The target is an MmcQ/YjbR family DNA-binding protein from Bacillota.

Target sequence: MKKEEIFEYVQKQYGTIPEYLWSKLPDSAVLRHKNGKWYAVIMTVEKSKLGLEGNDLVDIMDVKCDPEMTSMIIQTYGFLPGYHMNKRHWITILLDGSFSEAKILDFLDMSYDLIDGAGRKEENVSGLQ

Starting antibody Fv, with the heavy chain (HC) and light chain (LC) each numbered sequentially: VH: QVQLQESGPGLVKPSETLSLTCTVSGFSVGEYALHWVRQAPGKGLEWLGVILPSGNTYYNTPFTSRLTISVDTSKNQFSLKLSSVTAADTAVYYCARGNSSKGAHWGQGTLVTVSS VL: EIVLTQSPDFQSVTPKEKVTITCRASQSVRVYLHWYQQKPDQSPKLLIKHAESLLSGIPSRFSGSGSGTDFTLTINSLEAEDAATYYCQQRYSSPDTFGQGTKLEIK

The two are predicted to dock like this:
């Protein structure tokens, strides 16, 4: 699933417009709930920075996940600990064709539902800036 | 817990305006796409329209001149108004939120009968 | 407008048999196709979202497949409680549309 298709989905489903918060990372998009919380971050990253083989670029999607589920799911190929995000609450999903479109949308919906309602306004982001 | 509940008159006279309200809990009305769907007795499901978090509305083609969907954030409600009703508008009316990882979020439905 | 055509409209089925319901879209809806079950006097219940994703609490005998224009709902070992009307719905393009429904009854 391509990042443009993700942007179309969240706009239709949630009314989200991607936000580009970092001038040094102009292609890194934040998907923000109206309550101020982030539910996804879309980035293009070198595979080597993810601990993967090669230096090719890959698109990734960071989403929120239940901490107990996070520890289990990162043991499966295509999932990584949250890249530049709190690794207890975030996972990274490769957008390289390893996952079906339906599965990617499921993780998006799950993340959105986790942050829905009253909550914190800002997320801590490690190593970006 | 996400919940939706339709309310309004069960009987509406021909040529008048059908007016329904959906009261929601477990989420804020401005945060999700909000739909109205109806089902005539013994018939299939018919999508009426949606209001998006942006405030933009999209109506099914037969209803573009008669249907208004609106949101009242202060009461955490959204509503349907269908003008110039006839007996063909007799149906169970459902309000619904966009699907989530936990499933579909529909109200119980309310029967509206259009009769003299 | 994207028209969804279900097949069959009606089927009388024996318990423990496999049931297949199809939904054909008039143009591609990619994976934005959902399956609902509706019992009499109840609101529709979502079984499967995005063509293949089984919702929590739905029995594993239900499965979905397809993408683009051709979709299938399968019940691998029918139970008496599965007697209901089934609808496909697309949310790819406005207006959202439903199939005409497939009614399953127990023999």
């Amino acid at each position: 699933m391509k990042k443009e298709e993700i942007f179309e989905y969240v706009q239709k489903q949630y009314g989200t417009i991607p936000e580009y918060l970092w001038s040094k990372l102009p292609d890194s998009a934040v998907l923000r709930h109206k309550n101020g919380k982030w539910y996804a971050v879309i980035m293009t990253v070198e595979k080597s920075k993810l601990g993967l083989e090669g230096n090719d670029l890959v698109d990734i999607m960071d989403v929120k996940c239940d901490p107990e589920m996070t520890s289990m799911i990162i043991q499966t190929y295509g999932f990584l600990p949250g890249y530049h995000m709190n690794k207890r609450h975030w996972i990274t999903i490769l957008l390289d064709g390893s996952f079906s479109e339906a599965k990617i949308l499921d993780f998006l919906d799950m993340s959105y539902d986790l942050i829905d309602g009253a909550g914190r306004k800002e997320e801590n982001v490690s190593g970006l800036q | 817990q996400v919940q939706l509940q339709e309310s309004g008159p069960g009987l509406v006279k021909p040529s008048e305006t059908l007016s329904l309200t959906c009261t929601v809990s477990g989420f804020s009305v401005g945060e999700y796409a909000l739909h109205w769907v109806r089902q005539a007795p013994g018939k299939g499901l018919e999508w009426l329209g949606v209001i998006l978090p942006s405030g933009n509305t999209y109506y099914n083609t037969p209803f573009t001149s008669r249907l208004t969907i609106s949101v009242d954030t202060s009461k955490n409600q959204f509503s349907l108004k269908l003008s110039s009703v006839t007996a063909a508008d007799t149906a169970v009316y459902y309000c619904a939120r966009g699907n989530s990882s936990k499933g579909a979020h529909w109200g119980q439905g309310t029967l509206v009968t259009v009769s003299s | 407008e994207i028209v969804l055509t279900q097949s069959p409209d009606f089927q009388s089925v024996t318990p423990k048999e496999k049931v297949t319901i199809t939904c054909r879209a008039s143009q591609s809806v990619r994976v934005y196709l959902h399956w609902y079950q509706q019992k009499p006097d109840q609101s529709p219940k979502l079984l499967i979202k995005h063509a293949e994703s089984l919702l929590s609490g739905i029995p594993s005998r239900f499965s979905g497949s397809g993408s683009g224009t051709d979709f299938t709902l399968t019940i691998n070992s029918l139970e008496a409680e599965d007697a209901a009307t089934y609808y496909c719905q697309q949310r790819y393009s406005s207006p959202d549309t439903f199939g005409q429904g497939t009614k399953l009854e127990i023999k």

All structures and binding effects described here are computed predictions, not measurements.

What does LC R30→H do to the starting design, the first incumbent?

Result: Predicted affinity falls. In CDR-L1, the arginine lies against target E5 and forms salt bridges with target E5 and E101. The histidine design cannot be placed reliably, but a shorter, mostly uncharged side chain would probably struggle to pair with both glutamates.

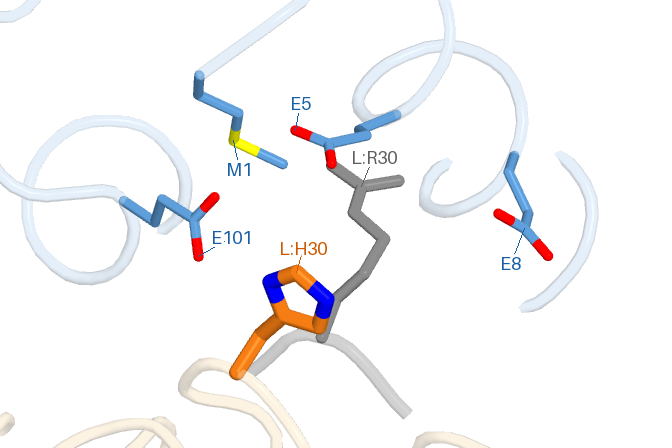
LC R30→H, with the old side chain in gray, the new one in orange, and target residues including E5 and E101 in blue. The close-ups each come from a single predicted structure, whose polar contacts are dashed; some don't hold up in repeat predictions, and the text doesn't count them.

How does LC R30→N fare at the same position?

Result: This mutation is also predicted to be deleterious, so the arginine stays. Again the binding geometry is uncertain. Asparagine can form hydrogen bonds but has no charge, and together the two designs suggest that this acidic patch favors a long, positive side chain.

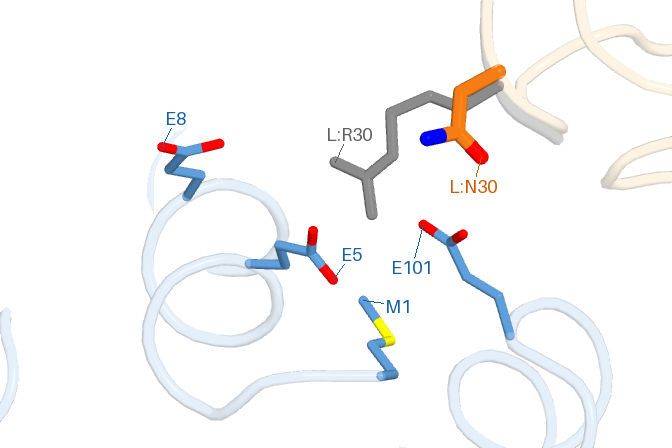
LC R30→N, overlaid on the incumbent's pose near target E5, E8 and E101.

What happens with HC L52→F, in CDR-H2?

Result: The design is expected to be a weaker binder than the incumbent. The leucine only grazes target K12, and the phenylalanine design has no dependable model, so the contacts do not explain the loss. The ring may simply be too bulky here.

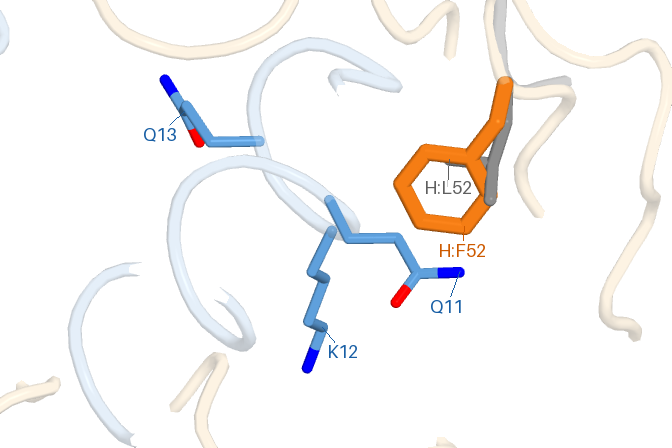
HC L52→F beside target Q11, K12 and Q13.

What is the effect of LC Y32→L, in CDR-L1?

Result: Predicted affinity rises sharply, and this design becomes the incumbent. The tyrosine rests against target Y9 and L105 and hydrogen-bonds to target E101, whereas leucine keeps only the contact with Y9.

Elsewhere, LC H50 gains hydrogen bonds to target Y9 and D106, and LC D96 gains a salt bridge with target K12. In exchange, HC G30 and HC Y32 lose hydrogen bonds to target K34 and D116, respectively, and HC P53 loses contact with target G15. Since leucine itself touches less, the benefit may come from a smaller side chain letting its neighbors settle against the target's helices.

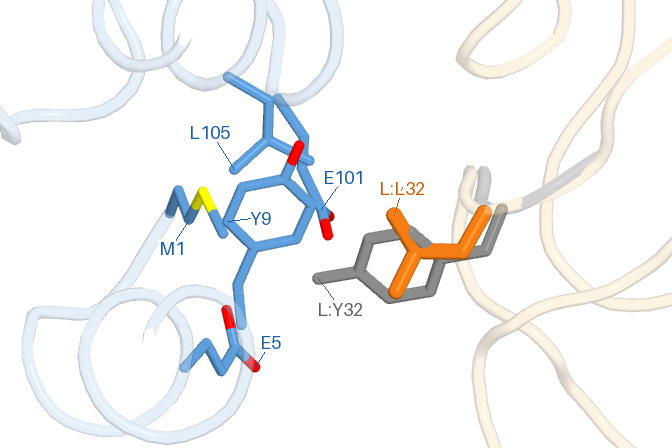
LC Y32→L among target E5, Y9, E101 and L105.

With that leucine in place, how does LC H50→F compare?

Result: Predicted affinity falls steeply. The CDR-L2 histidine hydrogen-bonds to target Y9 and D106 while nestling against target A102 and L105. No trustworthy pose emerges for the phenylalanine design. Its larger, nonpolar ring plausibly fits badly beside the target's hydroxyl and carboxylate groups.

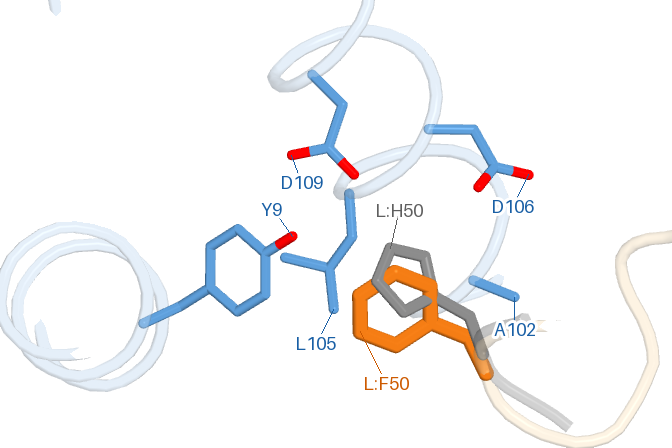
LC H50→F, superimposed on the incumbent's pose with target Y9, A102, L105 and D106.

What follows from HC P53→H, in CDR-H2?

Result: The mutation is predicted to be deleterious. Proline sits against target Y14, and its backbone hydrogen-bonds to target K34. Histidine instead touches target Y14 and G15 and bonds to the backbone of target Q13 and G15. The binder shifts, gaining some contacts elsewhere but separating HC E31 from target H33 and Y112. The new bonds apparently do not make up for disturbing the arrangement that proline supports.

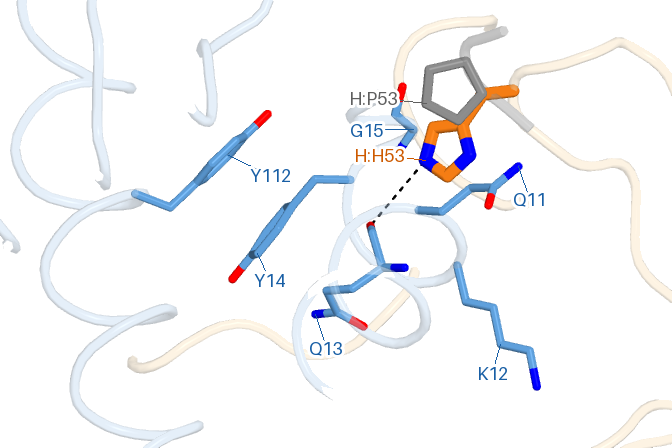
HC P53→H near target Q13, Y14, G15 and Y112.

How does the design respond to LC P95→Q, in CDR-L3?

Result: Predicted affinity is about the same, and the incumbent stays. Neither residue makes lasting contact with the target. Nearby, target K12 trades its salt bridge with LC D96 for a hydrogen bond to the backbone of LC Y92, seemingly an even exchange.

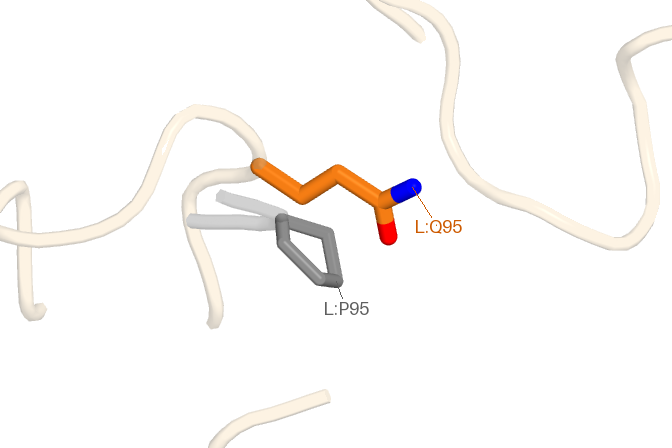
LC P95→Q, with no target residue close enough to be drawn.

What does HC E31→D do in CDR-H1?

Result: The mutation is predicted to be neutral and is not kept. Both residues lean on target H33 and make a backbone hydrogen bond to target Y112. Both also hold a negative charge near target D116, so shortening the side chain probably leaves the repulsion in place. HC Y32 regains its hydrogen bond to target D116, without evident benefit.

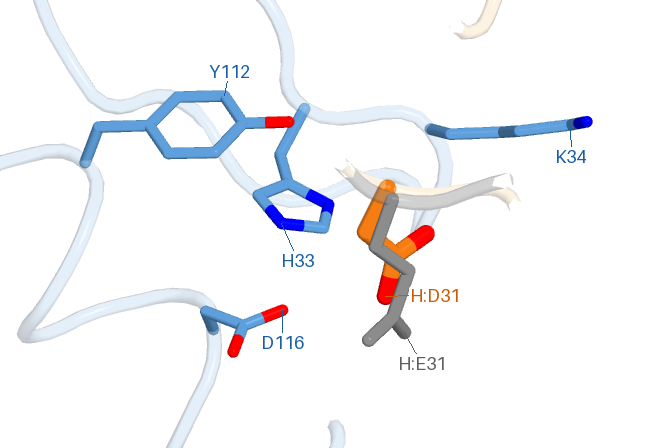
HC E31→D with target H33, K34, Y112 and D116.

Back in CDR-H2, what comes of HC P53→T?

Result: This design is expected to be a weaker binder. Threonine keeps the contact with target Y14 and hydrogen-bonds to its backbone, but the bond to target K34 disappears, as does the packing of LC H50 against target Y9. Both replacements for proline give up the K34 bond, suggesting that its rigid ring holds the loop in a useful shape.

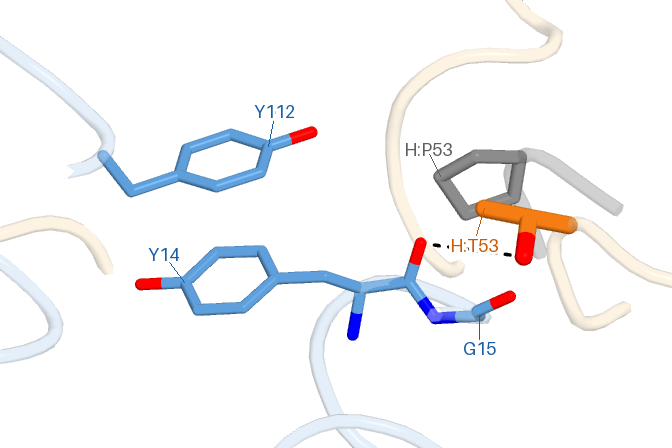
HC P53→T alongside target Y14, G15 and Y112.

One residue along, how does HC S54→D perform?

Result: Predicted affinity rises, and the aspartate is carried forward in a new incumbent. Serine and aspartate both merely brush target G15, and no other contact changes, so the modelled interface offers no clear reason for the gain.

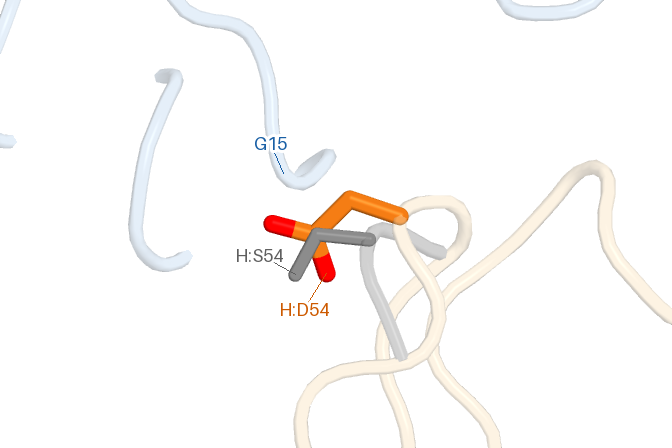
HC S54→D next to target G15.

What is the outcome of HC E31→H?

Result: The design is expected to be a stronger binder and takes over as the incumbent. Histidine preserves the contact with target H33 and the backbone bond to target Y112, and it adds a hydrogen bond to target D116. Replacing a repelling charge with a bonding partner is the likely advantage, which would also explain why aspartate makes no difference here. Meanwhile, target K12 switches from LC D96 to the backbone of LC Y92.

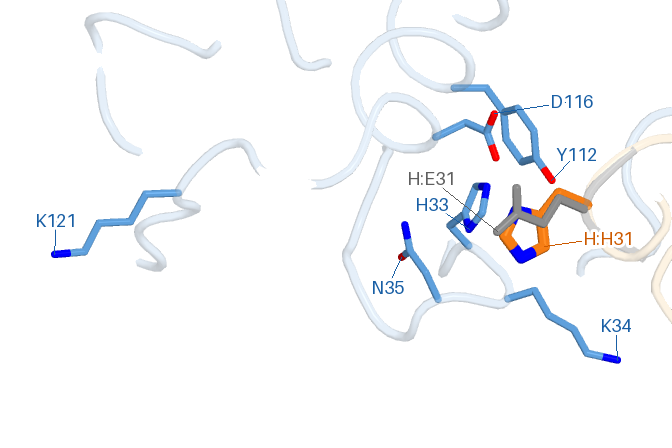
HC E31→H amid target H33, K34, Y112 and D116.

Where does LC H50→N leave the design?

Result: Predicted affinity is essentially unchanged, and histidine is retained. Asparagine still touches target A102 but gives up the hydrogen bonds to target Y9 and D106 and the contact with target L105. Target K12 returns from LC Y92 to LC D96. The histidine's bonds thus look dispensable, and the penalty for phenylalanine more likely reflects its bulk or nonpolar character.

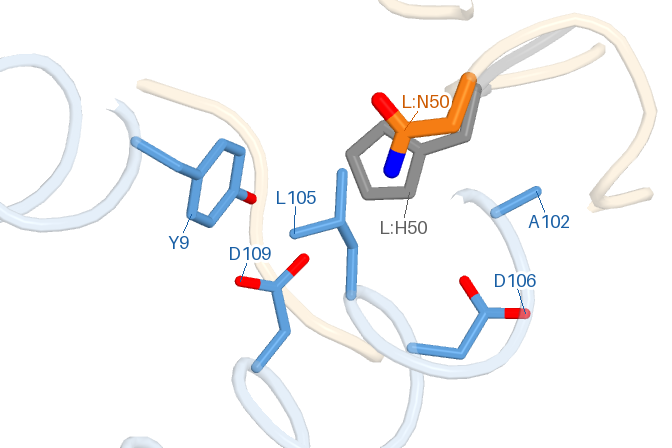
LC H50→N facing target Y9, A102, L105 and D106.

In CDR-H3, what does HC S100→D bring?

Result: Predicted affinity falls. The serine hydrogen-bonds to target D113. Aspartate still touches that residue but replaces the bond with a close approach between negative charges, the probable source of the penalty. HC Y32 also loses its contact with target Y14 and its hydrogen bond to target D116.

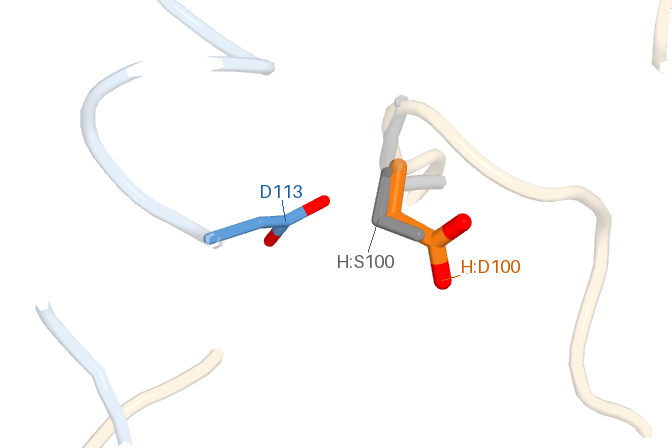
HC S100→D beside target D113.

How does HC D54→Q compare with the incumbent?

Result: The mutation is predicted to be neutral, so aspartate remains. In the incumbent, aspartate now rests against target G15, and glutamine does likewise. LC H50 gains packing against target Y9, while HC L52 loses it against target K12. Because an uncharged residue serves about as well, the earlier gain over serine is unlikely to depend on negative charge.

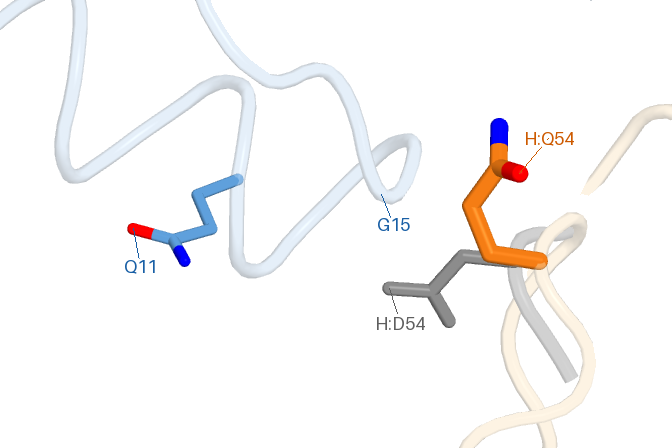
HC D54→Q near target Q11 and G15.

What happens with HC Y32→D, in CDR-H1?

Result: The design is expected to be a much weaker binder and is set aside. The tyrosine lies against target Y14, Y112 and D116 and hydrogen-bonds to target D113 and D116. Aspartate loses all of this and puts a like charge near D116, while HC P53 loses its bond to target K34. A new salt bridge from HC R97 to target D116 and a contact between LC V31 and target A102 appear to be poor compensation.

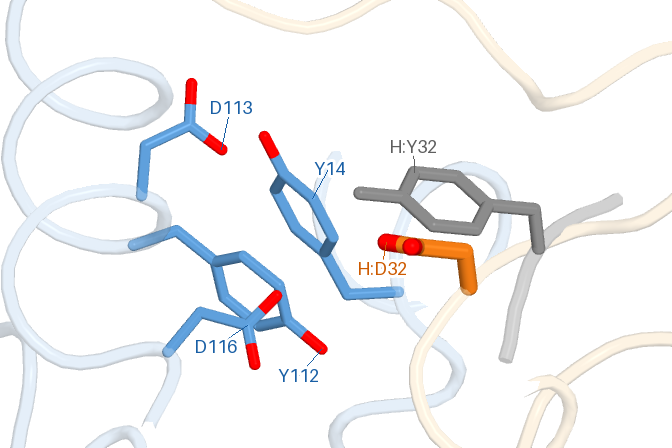
HC Y32→D among target Y14, Y112, D113 and D116.

The best design overall carries LC Y32→L, HC S54→D and HC E31→H. It is expected to be a far stronger binder than the start, and its interface is modelled with confidence.

Final sequence: VH: QVQLQESGPGLVKPSETLSLTCTVSGFSVGHYALHWVRQAPGKGLEWLGVILPDGNTYYNTPFTSRLTISVDTSKNQFSLKLSSVTAADTAVYYCARGNSSKGAHWGQGTLVTVSS VL: EIVLTQSPDFQSVTPKEKVTITCRASQSVRVLLHWYQQKPDQSPKLLIKHAESLLSGIPSRFSGSGSGTDFTLTINSLEAEDAATYYCQQRYSSPDTFGQGTKLEIK

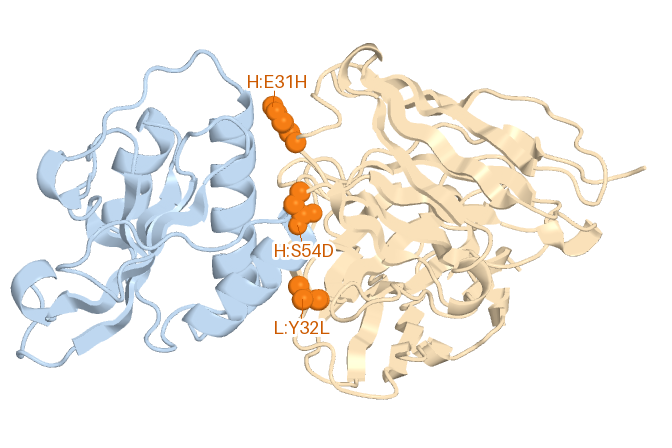
The whole final complex, with the target in pale blue, the binder in pale orange, and the side chains that differ from the start as orange spheres.

The predictions favor a binder that meets this target's acidic helices with hydrogen-bond donors and positive charges. Around target D113 and D116, that means histidine at HC 31, tyrosine at HC 32 for both packing and hydrogen bonding, and serine at HC 100. Opposite target E5 and E101, it means arginine at LC 30. The modelled interface also includes HC N99 at target Q13, HC S101 at target D113, LC K49 at target D106 and D109, and LC S53 at target D106, although no design tests these positions.

For shape, the predictions prefer leucine to tyrosine at LC 32, against target Y9, and favor proline at HC 53, against target Y14. There is some latitude at LC 50, which accepts histidine or asparagine, and at HC 54, which accepts aspartate or glutamine. They argue against acidic side chains near target D113 and D116, against phenylalanine at LC 50 or HC 52, and against trading the HC 53 proline for extra hydrogen bonds.